# Shaping an antibody interface against HspR

The target was HspR, a bacterial regulator of the heat shock response, and the binder was an antibody Fv.

Target sequence: MCDYDEPLYLISVVAKILGVHPQTLRQYEKEGLIEPSRTDGKMRLYSQRDMDKIKTILRLTRDMGVNLAGVDIILRLKEKLDELDNLNKELQDALHKHSKNTKTPTKNLNTPTNFYELILFKK

Starting antibody: VH: EVQLVQSGAEVKKPGESLKISCKGSGYDFTDYYISWVRQMPGKGLEWMGFIDPYDSDTNYAPSFQGQVTISADKSISTAYLQWSSLKASDTAMYYCARIGGEISPRTLGSWGQGTLVTVSS VL: DIQMTQSPSSLSASVGDRVTITCRASQSVSKYLAWYQQKPGKAPKLLIYAASTLESGVPSRFSGSGSGTDFTLTISSLQPEDFATYYCQQFKSSPYTFGQGTKVEIK

The two are predicted to dock like this:
């Protein structure tokens, strides 16, 4: 768990692994697309989560032709969908507890964001 | 290969200003942090702080905050350590070092040769 | 601030001896610990990073172990060129403090 979010990599390492120029990563940060950790040591370090986010940005730009403004909108919408999905799960759990005596079969209505994510953000 | 070449030894009087340099070569200078380390005569190593040469963002150890200035000129691949008013207690060897290597970010992998600063009344 | 304490402060050993130097952190530094060798009049040289990973070009007689607060540098068979002072340094959080050093003297 902490390894996925552990800040491990300098910008030069990320750039080498992902095949991008370091200035591209600095631009992604400037545009608000990524927010690498400034740890207690105050160094800019990237986690594996940050690496995966950058991979997503690269797929959207290089493979799908989305410009950076579009990438920003897509990432913000994905974050909002994740928030709403979590809220939906919490509400469904609360309703399940209140209807303990007459359980209603759950439908797979809570999976649409995963399906959409699979299409756009597959790893 | 990565090289950090520091400016020559300095002999100064208390109250004088000083700026010493550290020139990096063999790598993209703005891709790595540069750290400064003090070693007083006969003593151990003390971490002073670092700079991101790309945007000059700096971080100081608390004991050095306000005592020295760390800066960089990325156009000539050079980092600096400077004092506005030297004290005799500033007498020490000063090293610059690059933070990190190819995969590991948390090390001082390449060191300059050191700059001896002597401040005597 | 995380304080780093090395033991011993100095030691004398013969060529071929196994030498062990310890480094204790005042709070956990995970595996973010490096070991350096410094010979008189020279800049420090990185030996080990991430507690146990040998830097390229460092002889295999050097090894590091530990995690959290207790760390060890081991020289399995001391050589004449290993006369030096050894420092640990934590890289968990700023300030990235060094231990006080361990001087190794060879008889």
């Amino acid at each position: 768990m902490c390894d996925y979010d552990e800040p491990l990599y300098l910008i030069s390492v990320v750039a080498k692994i992902l095949g991008v120029h370091p200035q591209t990563l600095r631009q992604y940060e400037k545009e608000g697309l990524i927010e690498p950790s400034r740890t207690d040591g105050k160094m800019r370090l990237y986690s594996q989560r940050d690496m995966d986010k950058i991979k997503t940005i690269l797929r959207l730009t290089r493979d799908m032709g989305v410009n950076l403004a579009g990438v920003d909108i897509i990432l913000r919408l994905k974050e909002k969908l994740d928030e709403l999905d979590n809220l939906n799960k919490e509400l469904q759990d609360a309703l399940h507890k209140h209807s303990k005596n007459t359980k209603t079969p759950t439908k797979n209505l809570n999976t649409p964001t995963n399906f959409y994510e699979l299409i756009l953000f597959k790893k | 290969e990565v090289q950090l070449v520091q400016s020559g030894a300095e002999v100064k009087k208390p109250g004088e200003s000083l700026k010493i340099s550290c020139k990096g070569s063999g790598y993209d200078f703005t891709d790595y942090y540069i750290s400064w380390v003090r070693q007083m005569p006969g003593k151990g190593l003390e971490w002073m702080g670092f700079i991101d040469p790309y945007d000059s963002d700096t971080n100081y150890a608390p004991s050095f905050q306000g005592q020295v200035t760390i800066s960089a000129d990325k156009s000539i691949s050079t980092a600096y350590l400077q004092w506005s008013s030297l004290k005799a207690s500033d007498t020490a060897m000063y090293y610059c070092a690059r933070i990190g290597g190819e995969i590991s970010p948390r090390t001082l992998g390449s060191w300059g040769q050191g700059t001896l600063v002597t401040v005597s009344s | 601030d995380i304080q780093m304490t090395q033991s011993p402060s100095s030691l004398s050993a013969s060529v071929g001896d196994r030498v062990t130097i310890t480094c204790r952190a005042s709070q956990s530094v995970s595996k973010y610990l490096a070991w350096y060798q410094q010979k008189p009049g020279k800049a420090p040289k990185l030996l080990i990073y991430a507690a146990s990973t040998l830097e390229s070009g460092v002889p295999s007689r050097f090894s590091g172990s530990g995690s959290g607060t207790d760390f060890t540098l081991t020289i399995s068979s001391l050589q004449p060129e290993d006369f030096a002072t050894y420092y640990c340094q934590q890289f968990k959080s700023s300030p990235y403090t060094f231990g006080q050093g361990t001087k190794v003297e060879i008889k």

HC and LC mark the antibody's heavy and light chains, each numbered sequentially. Residues without either label belong to HspR.

The site combined loop residues (Glu6 to Leu10, Arg38 to Leu45) with helical ones such as Ser12, Lys16, Pro22 and Arg26. Initially, HC Tyr33, Phe50 and Ile99 gathered around Met43, while acidic HC side chains paired with Lys16, Arg26, Arg38 and Arg44. Every structure and binding effect described here was computed, not measured.

## 1. HC positions 59 and 106

Glycine in place of HC Asn59, with valine in place of HC Arg106, was predicted to be very harmful. The asparagine, in CDR-H2, had rested against Lys42, and the arginine, in CDR-H3, had hydrogen-bonded to the Pro7 backbone. Both replacements were shorter and lacked side-chain hydrogen-bond donors, but no reliable pose emerged to show which mattered.

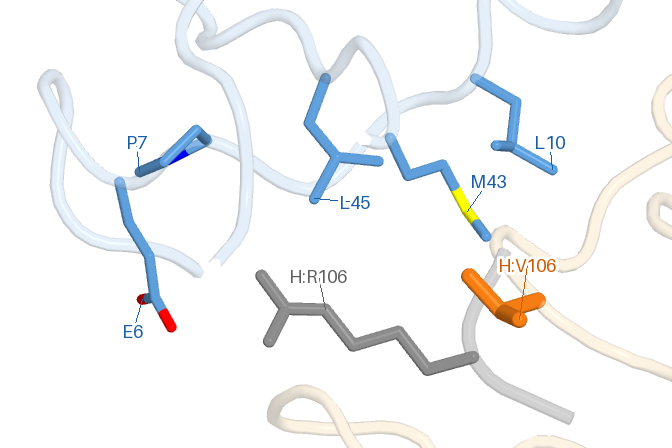
Valine in place of HC Arg106 near target Pro7, Met43 and Leu45, with the old side chain gray, the new orange and the target blue. Here and below, any dashes link polar atoms that lie close in one sampled model; the text goes by what most predictions agree on, which may be fewer bonds.

## 2. LC position 96

Histidine in place of LC Tyr96 came out ahead in the prediction and became the current lead. In CDR-L3, the tyrosine had lain against Gly41 and Met43, whereas histidine hydrogen-bonded to Asp40. A smaller polar ring may have suited this loop better. Elsewhere, HC Tyr54 gained a hydrogen bond to Gln23 and HC Asp57 a salt bridge to Lys42, although some packing on Leu10 and Gly41 was lost.

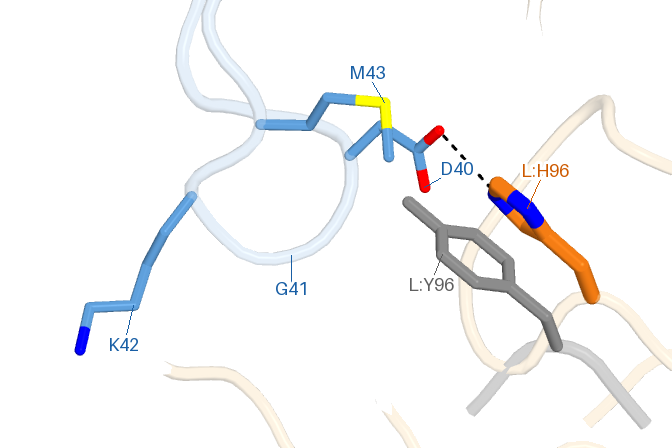
Histidine in place of LC Tyr96, beside target Asp40 to Met43.

## 3. HC position 31

With glycine in place of HC Asp31, predicted affinity decreased. This CDR-H1 position traded packing against Pro22 for a backbone hydrogen bond to Ser12. Hydrogen bonds from HC Tyr54 to Gln23 and LC Ser94 to Asp40 also vanished, as did HC Arg106's contact with Met43, so the cost may have arisen elsewhere in the interface.

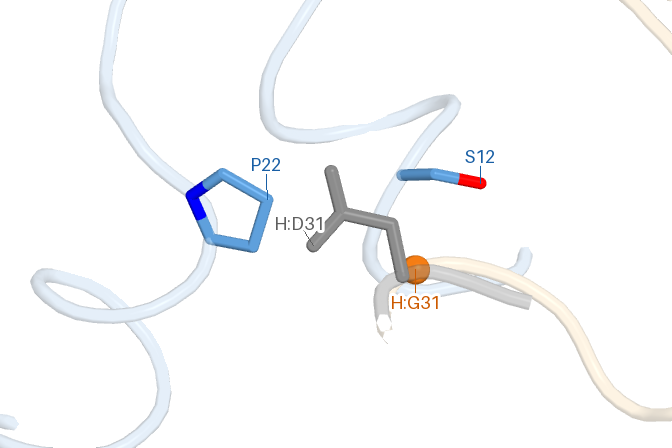
Glycine in place of HC Asp31, near target Ser12 and Pro22.

## 4. HC positions 54 and 106, LC positions 32 and 96

This mutant had alanine in place of HC Tyr54, methionine in place of HC Arg106, phenylalanine in place of LC Tyr32 and tryptophan in place of LC His96. The calculation strongly disfavored it and found no dependable pose. In the current lead, these residues had made polar bonds to Gln23, Asp40, Glu6 and Asp40, respectively. Removing or reshaping all those bonding groups together was plausibly too costly.

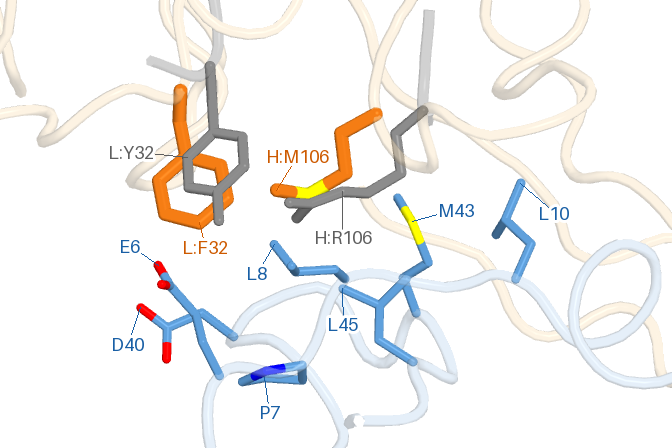
Methionine in place of HC Arg106 and phenylalanine in place of LC Tyr32, with target Glu6, Leu8, Asp40 and Met43.

## 5. LC position 92

Aspartate in place of LC Lys92 fell far behind in the prediction. The lysine had only grazed Glu6 and Asp40, and the aspartate only grazed Asp40 and Gly41. Nearby, LC Ser94 lost its hydrogen bond to Asp40, but these small changes did not explain so large a drop.

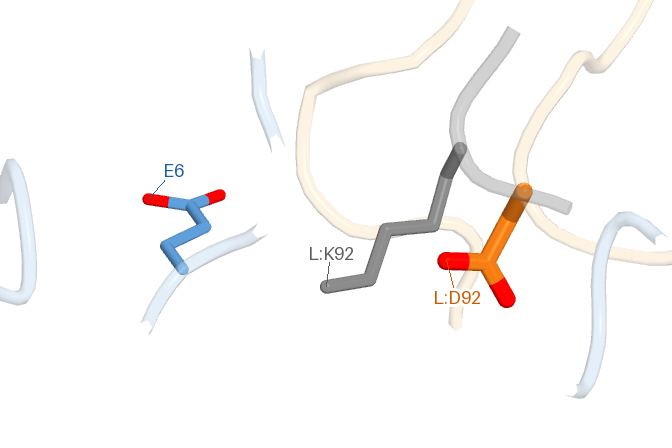
Aspartate in place of LC Lys92, near target Glu6.

## 6. HC positions 31, 33 and 52, LC position 32

Leucine in place of HC Asp31, proline in place of HC Tyr33, valine in place of HC Asp52 and histidine in place of LC Tyr32 sharply decreased predicted affinity. Leucine packed against Ser12 and Pro22, and histidine kept the hydrogen bond to Glu6 without the tyrosine's packing. Proline still met Leu10 and Met43 but could not hydrogen-bond to the Arg44 backbone, while valine gave up a salt bridge to the same arginine. That double loss at Arg44 was a likely contributor.

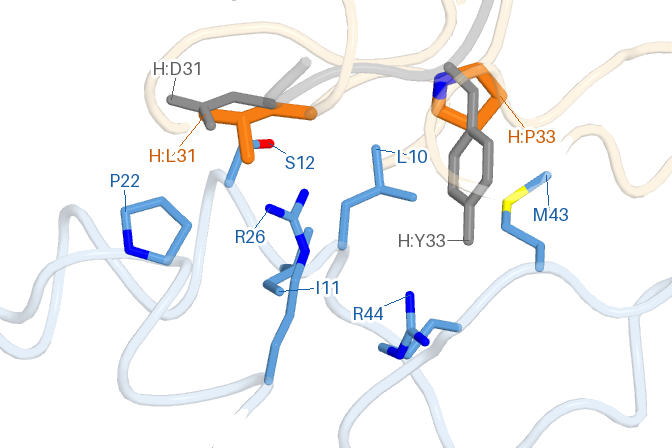
Leucine in place of HC Asp31 and proline in place of HC Tyr33, with target Ser12, Pro22, Met43 and Arg44.

## 7. HC positions 33, 50, 100 and 106

Here arginine stood in place of HC Tyr33, isoleucine in place of HC Phe50, serine in place of HC Gly100 and tryptophan in place of HC Arg106. The combination was predicted to be severely harmful, and its pose was uncertain. Except for the glycine, which brushed Leu10, all the original residues had contacted Met43. Rebuilding that shell, with a new positive charge near Arg44, may have spoiled the fit.

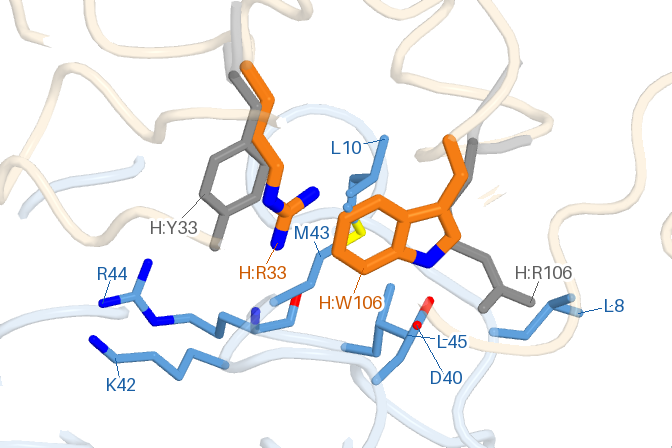
Tryptophan in place of HC Arg106 and arginine in place of HC Tyr33, overlaid on the earlier design's pose near target Leu10, Met43 and Arg44.

## 8. HC positions 31 and 54, LC positions 91 and 93

The next mutant combined glycine in place of HC Asp31, tryptophan in place of HC Tyr54, methionine in place of LC Phe91 and phenylalanine in place of LC Ser93. It was favored by the calculation and became the current lead.

Tryptophan kept the packing against Gln23 and Arg26, though not the hydrogen bond. Phenylalanine made fuller contact with Asp40 than serine had, while methionine lightly touched Gly41 and Met43. Glycine again bonded to Ser12 through its backbone, now joined by HC Asp28. Since glycine alone had been disfavored, the gain probably depended on its companions, though none could be credited individually.

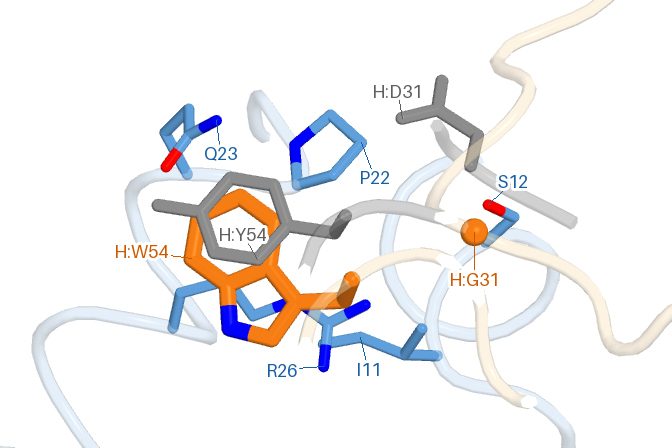
Glycine in place of HC Asp31 and tryptophan in place of HC Tyr54, with target Ser12, Pro22, Gln23 and Arg26.

## 9. HC positions 28, 31 and 54, LC position 91

Tryptophan in place of HC Asp28, leucine in place of HC Gly31, tyrosine in place of HC Trp54 and valine in place of LC Met91 came out behind in the prediction. The first two substitutions each removed a hydrogen bond to Ser12, although HC Tyr32 formed one. Tyrosine retained Arg26 but not Gln23, and valine made no lasting contact. Leucine's new packing against Ile11, Ser12 and Pro22 apparently did not compensate.

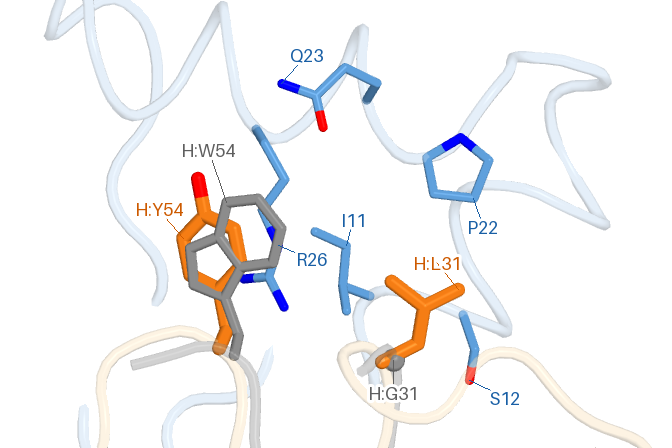
Leucine in place of HC Gly31 and tyrosine in place of HC Trp54, with target Ile11, Ser12, Pro22 and Arg26.

## 10. HC positions 33 and 99, LC positions 32 and 93

Predicted affinity decreased steeply with glutamine in place of HC Tyr33, valine in place of HC Ile99, asparagine in place of LC Tyr32 and leucine in place of LC Phe93. Both HC replacements made only glancing contact with Met43, and the hydrogen bonds to the Arg44 backbone and Glu6 disappeared. Leucine still packed against Asp40. The other smaller side chains seemed unable to reach their partners properly.

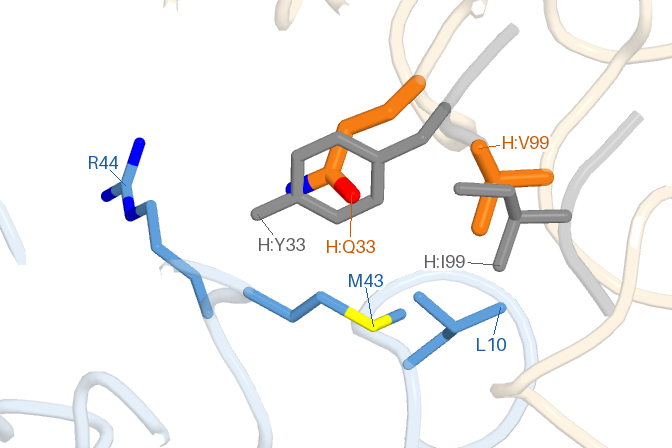
Glutamine in place of HC Tyr33 and valine in place of HC Ile99, with target Leu10, Met43 and Arg44.

## 11. HC positions 31, 32, 57 and 100

This mutant carried arginines in place of HC Gly31 and HC Tyr32, glutamine in place of HC Asp57 and aspartate in place of HC Gly100. It was heavily disfavored by the calculation, with no trustworthy pose. Neutral glutamine could not reproduce Asp57's salt bridges to Arg38 and Arg44. The other substitutions put charges where uncharged residues had met Leu10 and Ser12, probably another poor match.

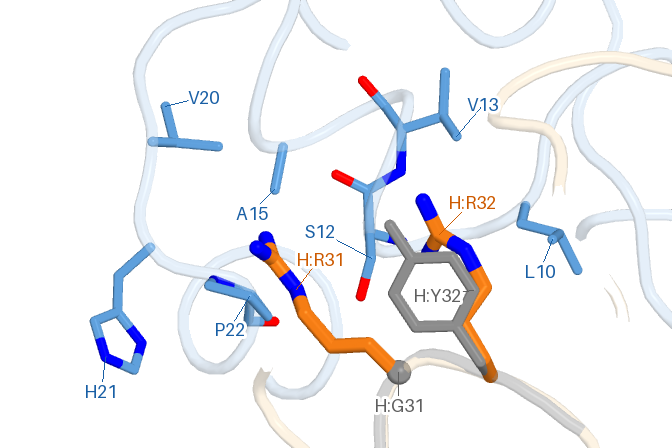
Arginines in place of HC Gly31 and HC Tyr32, overlaid on the earlier design's pose near target Leu10, Ser12 and Pro22.

## 12. LC position 92

Aspartate in place of LC Lys92 was this time predicted to be essentially harmless, leaving the current lead unchanged. Both residues hydrogen-bonded to Gly41 backbone to backbone, which required no particular side chain. HC Asp55 and HC Asp57 lost salt bridges to Arg44 at no evident cost. The contrast with mutant 5 suggested that this substitution's effect depended on the surrounding design.

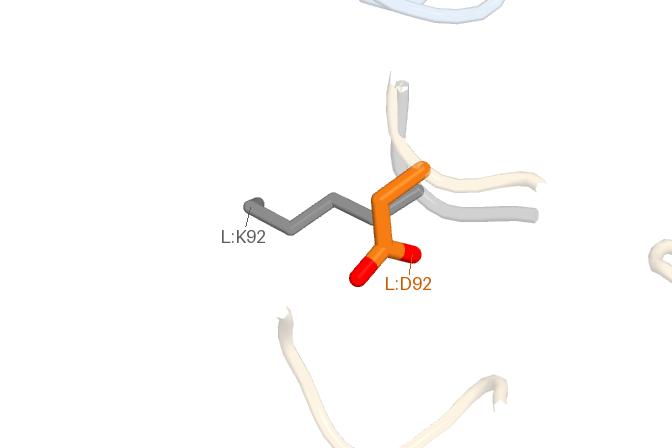
Aspartate in place of LC Lys92, with no target residue near enough to draw.

## 13. HC positions 103 and 106

Alanine in place of HC Ile103, with tyrosine in place of HC Arg106, was predicted to be helpful, and both were carried forward. Neither residue at 103 made sustained contact. Tyrosine preserved the hydrogen bond to the Pro7 backbone and added packing against Met43 and Leu45. A ring with a polar tip plausibly suited this patch, although alanine could have contributed indirectly. The gain came despite the loss of HC Gly31's bond to Ser12 and of salt bridges from HC Asp52 and HC Asp55 to Arg44.

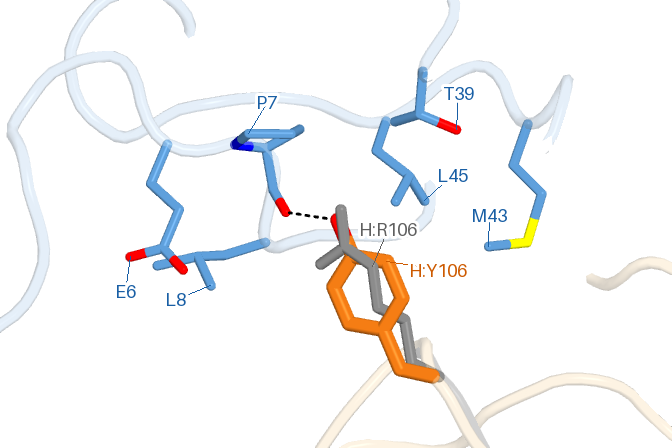
Tyrosine in place of HC Arg106, with target Pro7, Met43 and Leu45.

## 14. HC positions 52, 100 and 105, LC position 92

Glutamate in place of HC Asp52, isoleucine in place of HC Gly100, tryptophan in place of HC Pro105 and histidine in place of LC Lys92 finished far behind in the prediction. The longer glutamate formed salt bridges with Arg26 and Arg44, isoleucine merely skimmed Leu10, and histidine kept the backbone bond to Gly41. Tryptophan, however, lost all of proline's packing against Leu8, Leu10 and Leu45. This suggested that extra ion pairs could not replace a snug nonpolar fit.

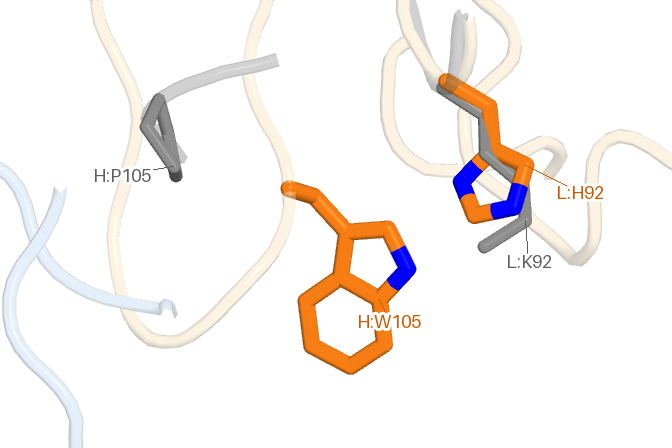
Tryptophan in place of HC Pro105 and histidine in place of LC Lys92, with the old binder overlaid on the new pose and no target residue within drawing range.

## What HspR asked of a binder

Mutant 13 was the best overall, far ahead of the start in predicted affinity and with a confidently modelled interface. It had acquired HC Gly31, Trp54, Ala103 and Tyr106, and LC Met91, Phe93 and His96.

Its sequence: VH: EVQLVQSGAEVKKPGESLKISCKGSGYDFTGYYISWVRQMPGKGLEWMGFIDPWDSDTNYAPSFQGQVTISADKSISTAYLQWSSLKASDTAMYYCARIGGEASPYTLGSWGQGTLVTVSS VL: DIQMTQSPSSLSASVGDRVTITCRASQSVSKYLAWYQQKPGKAPKLLIYAASTLESGVPSRFSGSGSGTDFTLTISSLQPEDFATYYCQQMKFSPHTFGQGTKVEIK

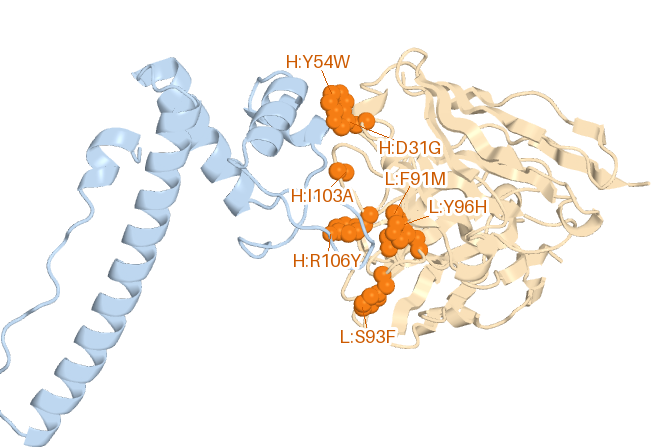
The final complex, with HspR pale blue, the antibody pale orange and side chains differing from the start as orange spheres.

The predictions favored a close-fitting, largely nonpolar cover for Met43, Leu8, Leu10 and Leu45, built from rings at HC 32, 33, 50 and 106, isoleucine at HC 99 and compact proline at HC 105. Tyrosines at HC 33 and 106 also hydrogen-bonded to the target's backbone, as did the individually favored LC His96, whose final partner was Gly41.

Around this core, the preferred design placed aromatics against Arg26 (HC 54) and Asp40 (LC 93), hydrogen-bonding groups at Ser12 (HC 28) and Glu6 (LC 32), and acids opposite Arg38 (HC 57) and Lys16 (HC 102).

Although these changes were tested only in combinations, the predictions argued against replacing HC Tyr33, enlarging HC Pro105, shrinking the side chains around Met43 or adding charge beside Leu10.